# Side-chain substitutions in a minibinder against a Microcella dihydrofolate reductase family protein

Target, the Microcella protein: MRELIYFIATSIDGRIADGDGATDGFSADPELYAALAREVPESIPAHLREALGARLDPARARWTTVIMGRRTYQPALDAGIASPYAPLEQIVVSRTLRPSGAEGEPRFASDPVAVVRELREREGGGIWLCGGGELAGALADEIDRLIVKVNPVLLGDGVPLVGGPAMPGPWRLESTRTLPGGVVMTEYVRARG

Starting design, a 63-residue minibinder: MSAEEKIKEFEEILKTAAAKIGNSEEELEELLDEIEDGGYSDEETLKLLRKFFKKLVNKVFPI

Predicted starting complex, target first:
């Protein structure tokens, strides 16, 4: 069965962005990104792969599909990049975005739960929930695995890792390790009984 | 690795990345010219390059 994997950076206090929605406080250490490029090349945007030495092998990749919210996609679109994670299957959750016909353009969908359930009925690798907190909240009951890159900052009043009142649980720690830049990567699997 | 070696390596990463992202090559050239002219320490130079790298990352996606 295809896993829904929430792979994302947080602060020590569990925020994925500051109060303005910015991620400027998270690590800019190129050694961190080089380590991610080696270990999780499928998390590296297509336009940065060469620079960081990322080599995407579909047979080894933890995921083959990425689902992202409109705010997560918008910076790439503003930069003229319709397909930031090619060659992954890409899905953008938005009620308003419509296909423009651009080559490699993501699929636009309005119901994230329905999309994830549809994807699970097909063969494929994992499904990467790229973010943000609102989409994670909408998909909270669907998340199977959480991989958090804890950055050495405190953001206080910011965007929580998962928005909303209830969290399915419990979660079981599967691994933890350090990365460059003072980052700790922790992996939890959802215990479904 | 020395600070000078880290700077050279990082500049190559930035040049490769900026070539893929529209208008970023010109911005990088301006930054490198400013660094050459400005008499910055190696540590100040690394901070400026890291700031530019974060700017590139932010243009193409959150992580």
């Amino acid at each position: 069965m295809r896993e829904l994997i929430y792979f994302i950076a947080t602060s020590i206090d569990g925020r994925i962005a500051d109060g303005d929605g910015a991620t400027d406080g998270f690590s800019a250490d190129p050694e961190l990104y080089a380590a991610l490029a080696r270990e999780v090349p499928e998390s590296i945007p297509a336009h940065l792969r060469e620079a960081l030495g990322a080599r995407l092998d579909p047979a080894r990749a933890r995921w083959t599909t990425v689902i992202m919210g409109r705010r997560t996609y918008q910076p790439a679109l503003d930069a003229g990049i319709a397909s930031p994670y090619a060659p992954l299957e890409q899905i953008v959750v938005s009620r308003t975005l419509r296909p423009s016909g651009a080559e490699g353009e993501p699929r636009f969908a309005s119901d994230p739960v329905a999309v994830v359930r549809e994807l699970r009925e097909r063969e494929g690798g994992g499904i990467w929930l790229c973010g943000g907190g609102e989409l994670a909240g909408a998909l909270a009951d669907e998340i199977d695995r959480l991989i958090v890159k804890v950055n050495p900052v405190l953001l206080g009043d910011g965007v929580p890792l998962v928005g909303g009142p209830a969290m399915p649980g419990p979660w079981r720690l599967e691994s933890t390790r350090t990365l460059p830049g003072g980052v700790v990567m922790t992996e939890y699997v959802r215990a479904r009984g | 690795m020395s600070a000078e070696e880290k700077i050279k390596e990082f500049e190559e990463i930035l040049k490769t990345a900026a070539a893929k992202i529209g208008n970023s090559e010109e911005e990088l050239e301006e930054l490198l010219d400013e660094i050459e002219d400005g008499g910055y320490s190696d540590e100040e130079t690394l901070k400026l390059l890291r700031k530019f790298f974060k700017k590139l990352v932010n243009k193409v996606f959150p992580i």

The target site combined helical residues, including Pro30, Glu31, Tyr33, His47, Glu50, Ala51 and Leu52, with loop residues such as Asp24, Ala28, Pro45, Ile81 and Tyr85. The starting binder met it with its first and third helices and its C-terminal tail.

All structures and binding outcomes here were computed, and none was measured. Each variant was built on the running best and compared with it.

## 1. Thr16 to His

Thr16, in the binder's first helix, lay against target Glu50 and Ala51. Changing it to His was predicted to be damaging, and no reliable binding geometry emerged. The imidazole ring may have been too wide for this spot. The starting design remained the running best.

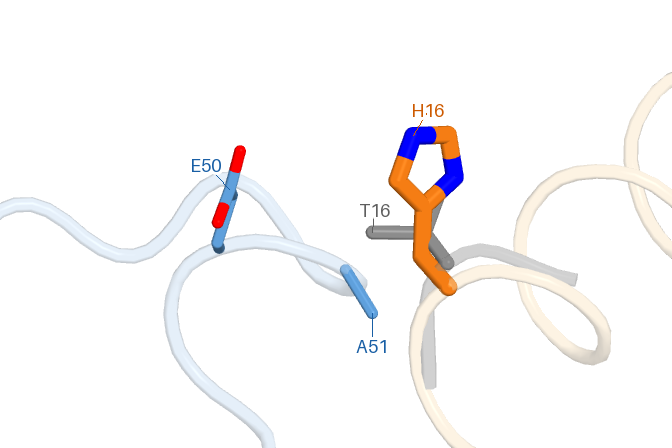
Thr16 to His near target Glu50 and Ala51, with the old side chain gray, the new one orange and target residues blue. In every panel, a dashed line is a polar contact in that particular model; the discussion ignores those that don't recur across predictions.

## 2. Thr16 to Val and Ile63 to Gln

Binder Thr16 became Val, while the terminal Ile63, which grazed target Ile8, Ala9 and Lys149, became Gln. The pair scored about level with the running best and was not kept. Val, close to Thr in shape, retained the packing on target Glu50 and Ala51, suggesting that the hydroxyl was dispensable. Gln63 made only glancing contacts.

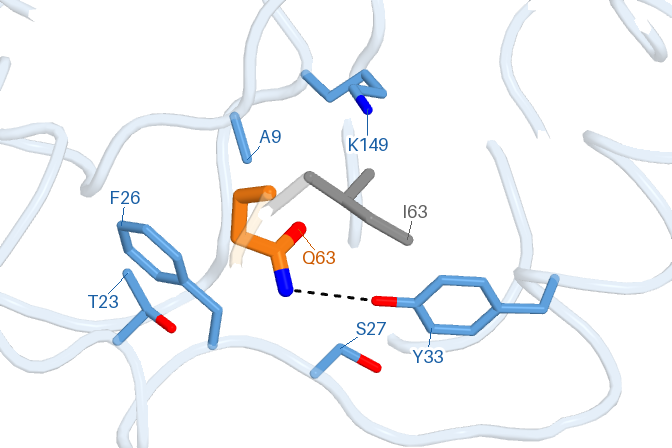
Ile63 to Gln among target residues including Ala9, Thr23, Phe26 and Lys149.

## 3. Phe61 to His and Ile63 to Gln

In the binder's tail, Phe61 rested on target Pro45 and Tyr85. It was changed to His, again with Ile63 to Gln. This variant was expected to enhance affinity and became the running best.

His61 stayed on target Pro45 and hydrogen-bonded to Tyr85, as a polar ring can and a phenyl ring cannot. Gln63 still only skimmed the surface. Elsewhere, binder Arg50 gained packing on target Pro30 and a salt bridge to Glu31, and binder Phe53 reached target Ala28. His61 was a plausible source of the gain, but it was never tested alone.

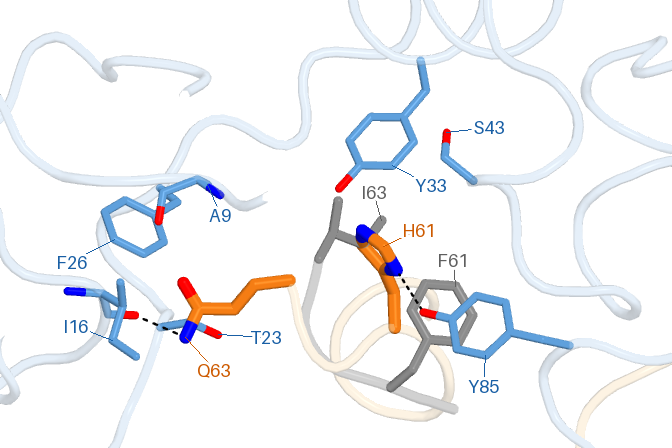
Phe61 to His and Ile63 to Gln, with target residues including Ala9, Thr23 and Tyr85.

## 4. Phe53 to Asn and Val57 to Leu

Phe53, in the binder's third helix, covered target Ala28, Pro30, Tyr33 and Leu52, and binder Val57 also touched Tyr33. They became Asn and Leu, respectively. Binding was predicted to weaken sharply, with no dependable model of the complex, and the variant was dropped. A small amide would poorly replace a ring on this nonpolar patch, although the larger Leu57 could also have interfered.

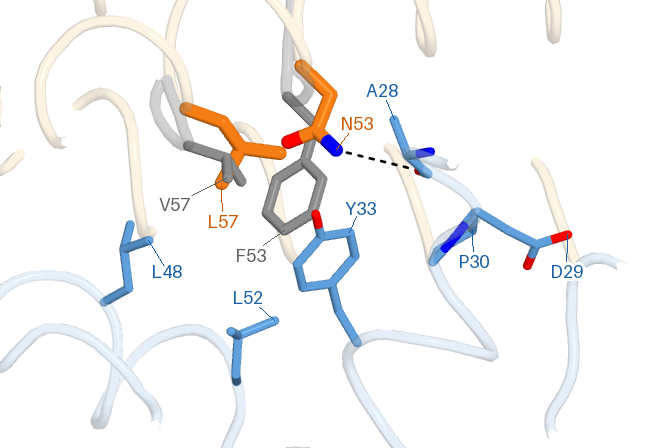
Phe53 to Asn and Val57 to Leu beside target Ala28, Pro30, Tyr33 and Leu52.

## 5. Val60 to Pro

Val60 ended the binder's third helix, against target Pro45 and Leu48. The Pro variant was inferior by the score and was set aside. Pro60 kept target Pro45 but traded Leu48 for Pro84 and Tyr85, while binder Arg50 left target Pro30 and Glu31 for Asp29. Proline lacks a backbone NH and may have distorted the helix end, shifting the fit.

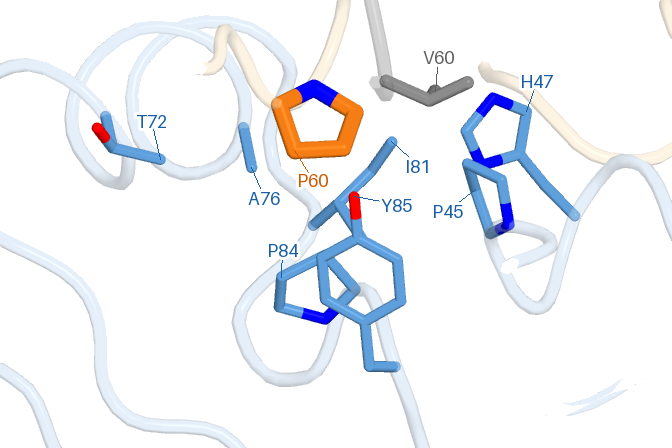
Val60 to Pro with target residues including Pro45, Pro84 and Tyr85.

## 6. Lys20 to Pro and Phe53 to Leu

Binder Lys20 lay along target His47 and Glu50, forming a salt bridge with the latter. It became Pro, and binder Phe53, on the patch around target Tyr33, became Leu. The pair was predicted to be severely damaging, gave no credible complex and was discarded. Proline removed the charge and probably strained the first helix, while Leu offered less surface than Phe. Their shares of the loss could not be separated.

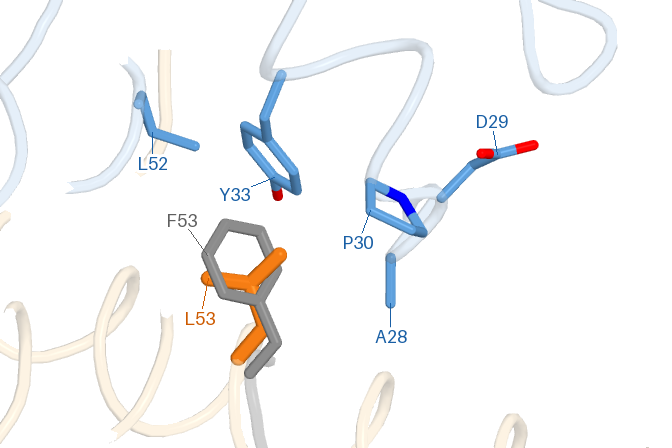
Phe53 to Leu facing target Ala28, Asp29, Pro30, Tyr33 and Leu52.

## 7. Lys20 to Leu and Gln63 to Tyr

Binder Lys20, the partner of target Glu50, became Leu, and the loosely engaged Gln63 became Tyr. The combination was expected to reduce affinity and was not adopted.

Leu20 still touched target His47 but lost Glu50, and binder Arg50 left target Pro30. Tyr63 settled against target Ile8, Ile16, Thr23, Thr72 and Gly132, with a main-chain hydrogen bond to Ala9. The lost salt bridge may have outweighed this added packing at the tail.

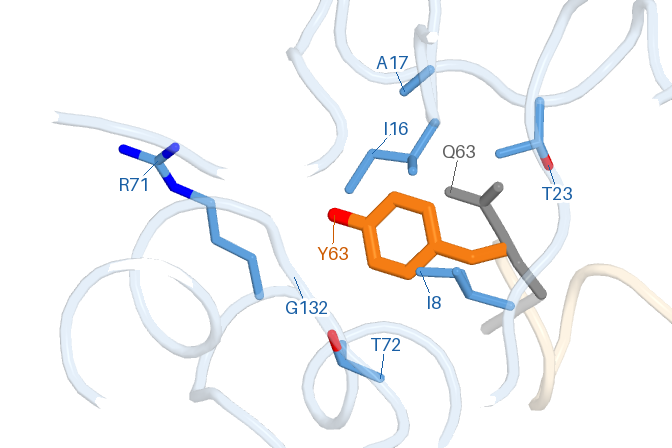
Gln63 to Tyr among target residues including Ile8, Ile16, Thr23, Thr72 and Gly132.

## 8. Phe10 to Ile and Thr16 to Ile

In the binder's first helix, Phe10 touched target Pro30, and Thr16 touched target Glu50 and Ala51. Both became Ile. The variant was superior by the score and took over as the running best.

Each Ile kept its predecessor's partners, and binder His61 added packing on target Tyr85, so the contacts explained little. Ile16 may have covered target Ala51 more fully than Thr or Val while avoiding the width of His, but Ile10 could equally have supplied the gain.

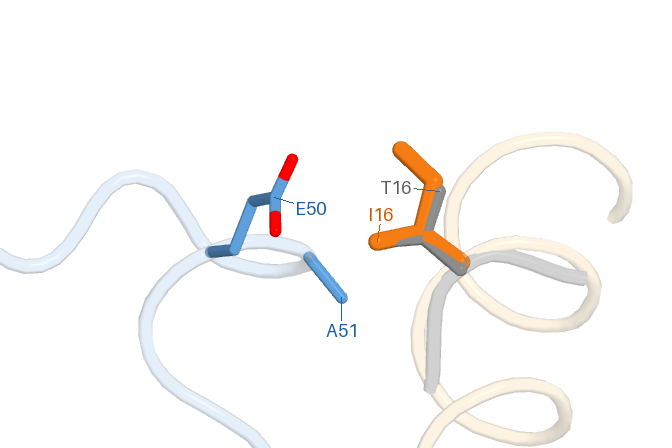
Thr16 to Ile against target Glu50 and Ala51.

## 9. Arg50 to Lys

Binder Arg50 leaned on target Pro30 and paired with Glu31. Its substitution by Lys was predicted to be tolerated, without a gain, so Arg stayed. Lys50 kept the packing but lost the salt bridge, which suggested that this ion pair contributed little.

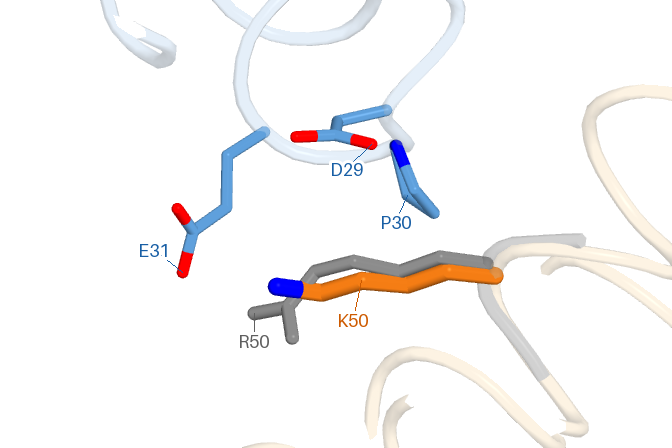
Arg50 to Lys near target Asp29, Pro30 and Glu31.

## 10. Pro62 to Gln and Gln63 to Phe

Binder Pro62 touched target Pro75 and hydrogen-bonded through its backbone to Thr23, while binder Gln63 rested on target Ile8. They became Gln and Phe, respectively. Predicted binding was essentially unchanged, and the running best stood.

Gln62 reached target Thr72, Cys130 and Tyr85. Phe63 lay against target Thr23, Phe26, Ala28 and Tyr33, its backbone bonding to Ala9 and Lys149. The tail seemed able to exchange one arrangement for another without net benefit.

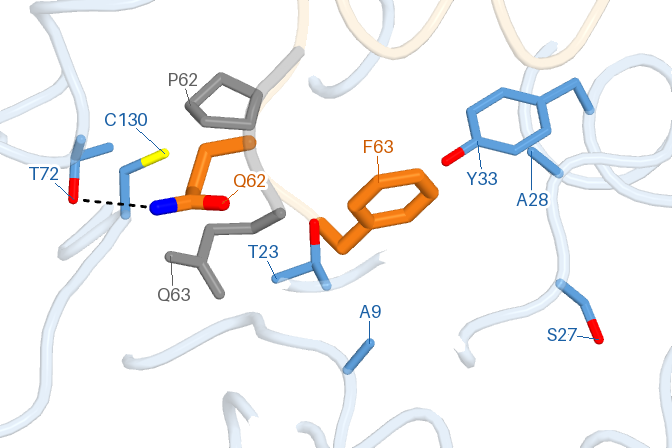
Pro62 to Gln and Gln63 to Phe, with target residues including Ala9, Thr23, Tyr33, Thr72 and Cys130.

## 11. Lys54 to Gly and Asn58 to Tyr

Binder Lys54 lay over target Asp24 and Ala28 and hydrogen-bonded to the backbone of Asp24 and Phe26. It became Gly, while binder Asn58, which brushed target Thr23, Asp24 and Pro75, became Tyr. The pair was predicted to weaken binding and was rejected.

Gly54 scarcely reached target Ala28. Tyr58 took up backbone hydrogen bonds to target Thr23 and Phe26, but binder Val60 lost target Leu48. Removing the lysine's grip and putting a flexible glycine in a helix probably cost more than Tyr returned.

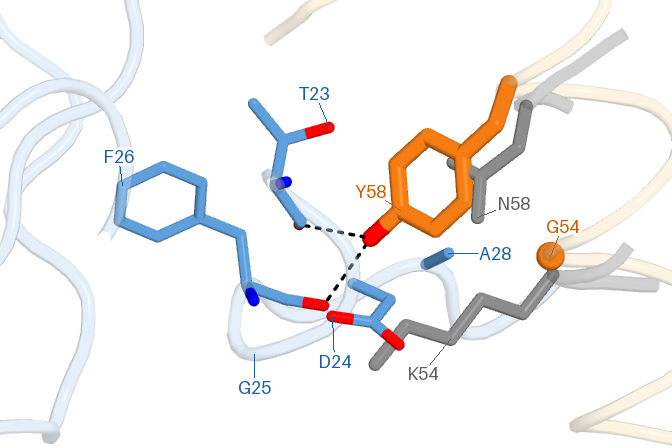
Lys54 to Gly and Asn58 to Tyr beside target Thr23, Asp24, Phe26 and Ala28.

## 12. Ile13 to Phe and Pro62 to Leu

Binder Ile13, in light contact with target Pro30, Ala51 and Leu52, became Phe. Binder Pro62, next to target Thr23 and Pro75, became Leu. The result was inferior by the score and was not retained.

Phe13 packed against target Ala51 and Leu52, and Leu62 spread over target Thr72, Pro75, Ala76, Pro84 and Tyr85. However, binder Phe53 lost target Leu52, and binder His61 exchanged target Tyr85 for a hydrogen bond to Tyr33. The newcomers may have displaced neighbors that fitted better.

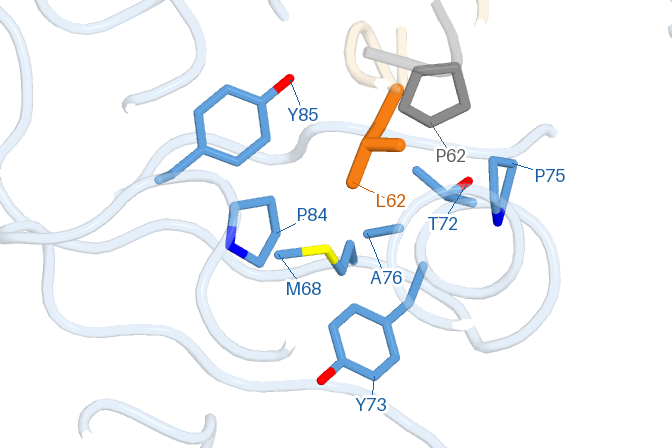
Pro62 to Leu among target residues including Thr72, Pro75, Ala76, Pro84 and Tyr85.

## 13. Ile21 to Leu

Ile21, in the loop after the binder's first helix, touched target His47. Changing it to Leu was predicted to be advantageous, and this variant became the running best.

Leu21 kept target His47 and also reached Ile81, probably because Leu branches farther from the backbone. Binder Leu56 gained a backbone hydrogen bond to target His47, and binder Lys59 gained packing on target Ala79. These apparently outweighed a few losses, including binder Val60's contact with target Leu48.

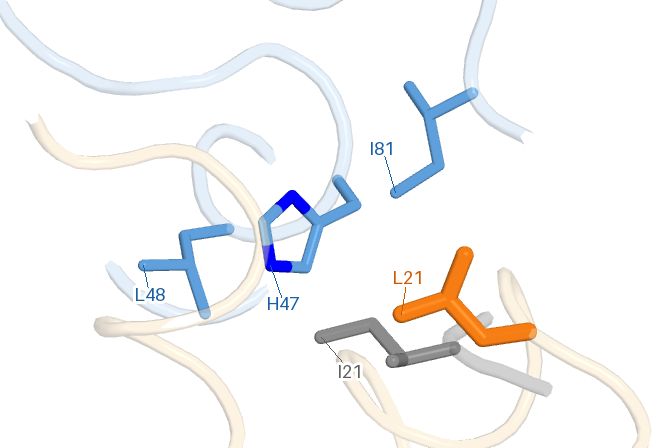
Ile21 to Leu beside target His47, Leu48 and Ile81.

## 14. Gly22 to Pro and Pro62 to Arg

Neither Gly22, at the start of the binder's second helix, nor Pro62 had a persistent target contact in the running best. They became Pro and Arg, respectively. The pair was predicted to be neutral and was not kept. Pro22 grazed target Ala79, while Arg62 lay on target Thr23 and Phe26 and bonded to the Phe26 backbone. Ordering a long side chain may have offset that gain.

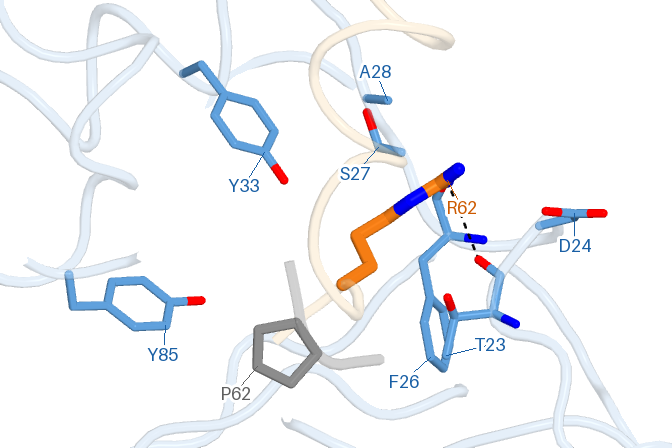
Pro62 to Arg with target residues including Thr23, Asp24 and Phe26.

## 15. Lys59 to Glu

Binder Lys59 touched target Ala79 and shared a main-chain hydrogen bond with Ala76. Substitution by Glu was expected to reduce affinity, so Lys stayed. Both contacts survived and therefore did not explain the loss. Charge might have, since the site carried several acidic residues and Glu59 sat near the negative end of the binder's own helix dipole.

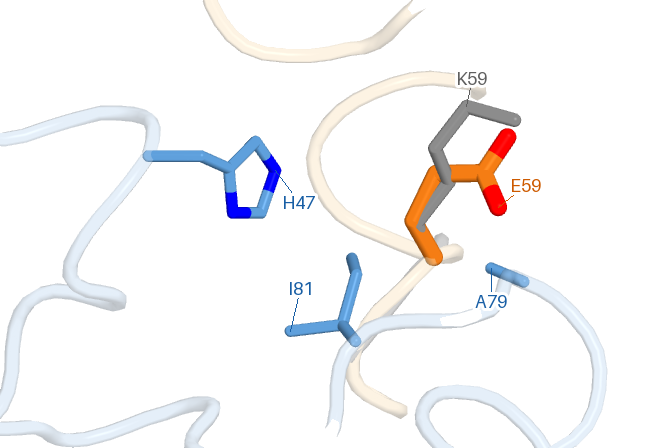
Lys59 to Glu near target His47, Ala79 and Ile81.

## 16. Lys54 to Arg and Leu56 to Phe

Binder Lys54, lying on target Asp24 and Ala28 and bonded to the Asp24 backbone, became Arg. Binder Leu56, whose backbone bonded to target His47, became Phe. The variant was predicted to be damaging and went no further.

Arg54 kept the packing but moved its hydrogen bond to target Phe26, and Phe56 added contact with target Leu48. Meanwhile, binder Lys20 lost target His47 and binder Leu21 lost target Ile81. The larger ring may have crowded that corner, though neither substitution was isolated.

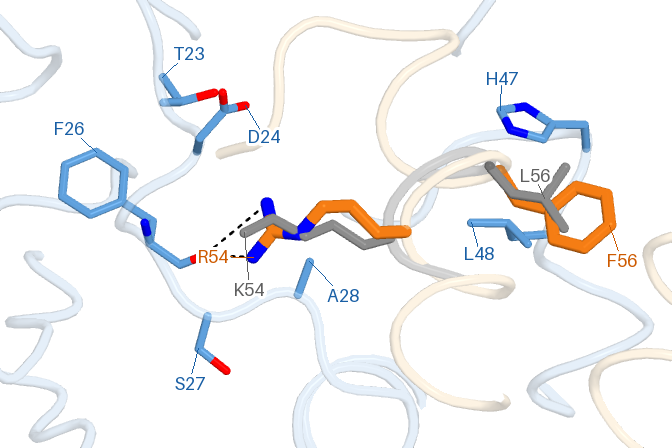
Lys54 to Arg and Leu56 to Phe, with target residues including Asp24, Phe26, His47 and Leu48.

## 17. Ser24 to Met and Asn58 to Phe

Binder Ser24, in the second helix with no lasting target contact, became Met. Binder Asn58, which just reached target Pro75, became Phe. The score hardly moved, and the running best was unchanged. Met24 stayed clear of the target. Phe58 packed on target Asp24 while binder Lys54 lost that packing, apparently an even trade.

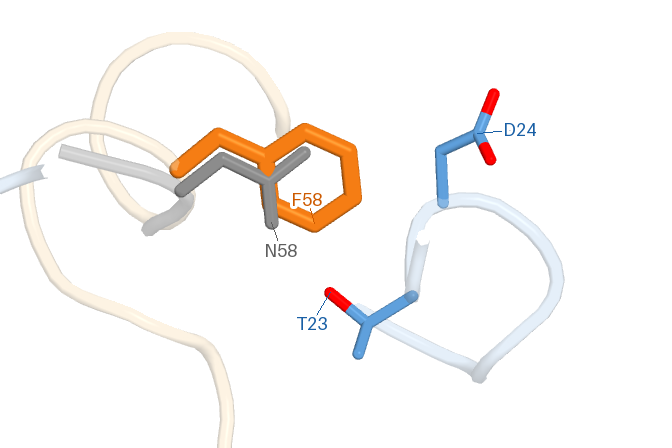
Asn58 to Phe next to target Thr23 and Asp24.

## 18. Glu30 to Lys and Pro62 to Arg

Binder Glu30, in the second helix, became Lys, and Pro62 again became Arg. Neither original residue held a stable target contact. The pair was predicted to be tolerated but no better, and was not adopted. Lys30 did not engage the target. Arg62 bound along target Thr23, Asp24, Phe26 and Ala28, but binder Lys54 let go of target Asp24, as though the two basic side chains competed for one loop.

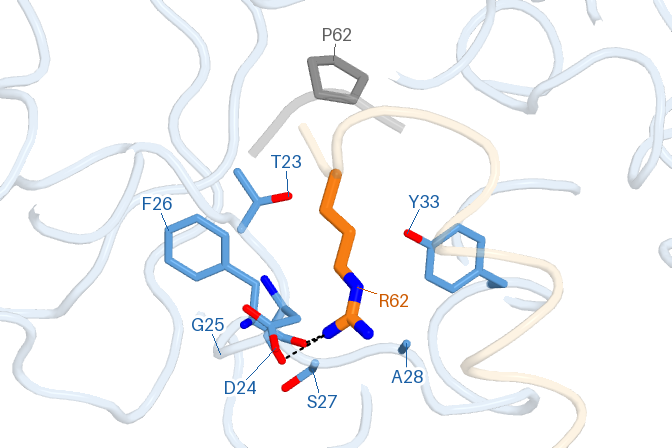
Pro62 to Arg beside target residues including Thr23, Asp24, Phe26 and Ala28.

## The final design and what the target wants

Variant 13 was the overall best, carrying Phe10 to Ile, Thr16 to Ile, Ile21 to Leu, Phe61 to His and Ile63 to Gln. It was far superior to the start by the score, with a confidently modelled interface.

Final design: MSAEEKIKEIEEILKIAAAKLGNSEEELEELLDEIEDGGYSDEETLKLLRKFFKKLVNKVHPQ

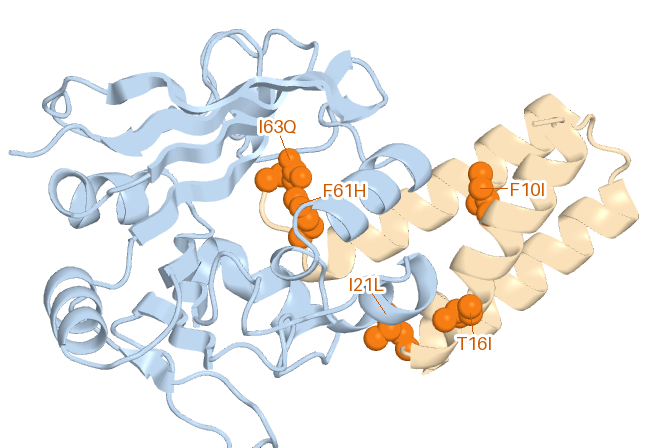
The final complex, with the target pale blue, the binder pale orange and side chains differing from the start as orange spheres.

The predictions favored a nonpolar center, with binder Phe53 and Val57 on the patch around target Ala28 and Tyr33. Both variants that replaced Phe53 lost badly, though each carried a second substitution. Around this center they favored aliphatic binder side chains: Ile10 on target Pro30, Ile13 on Leu52, Ile16 on Glu50 and Ala51, Leu21 on His47 and Ile81, and Val60 on Pro45 and Pro84.

At the edges, they favored keeping binder Lys20 for target Glu50, Lys54 for the Asp24 loop and Lys59 beside Ala79. Binder position 50 accepted Arg or Lys. His61 and Gln63 helped as a pair, although neither held a firm contact in the final model.

The predictions disfavored His at binder position 16, Glu at 59 and Pro at 60, as well as paired changes that put Pro at 20, Gly at 54 or Phe at 13 or 56. Variants that added contacts from positions 58, 62 and 63 with larger or different side chains brought no further predicted gain, and several drew existing side chains off the target.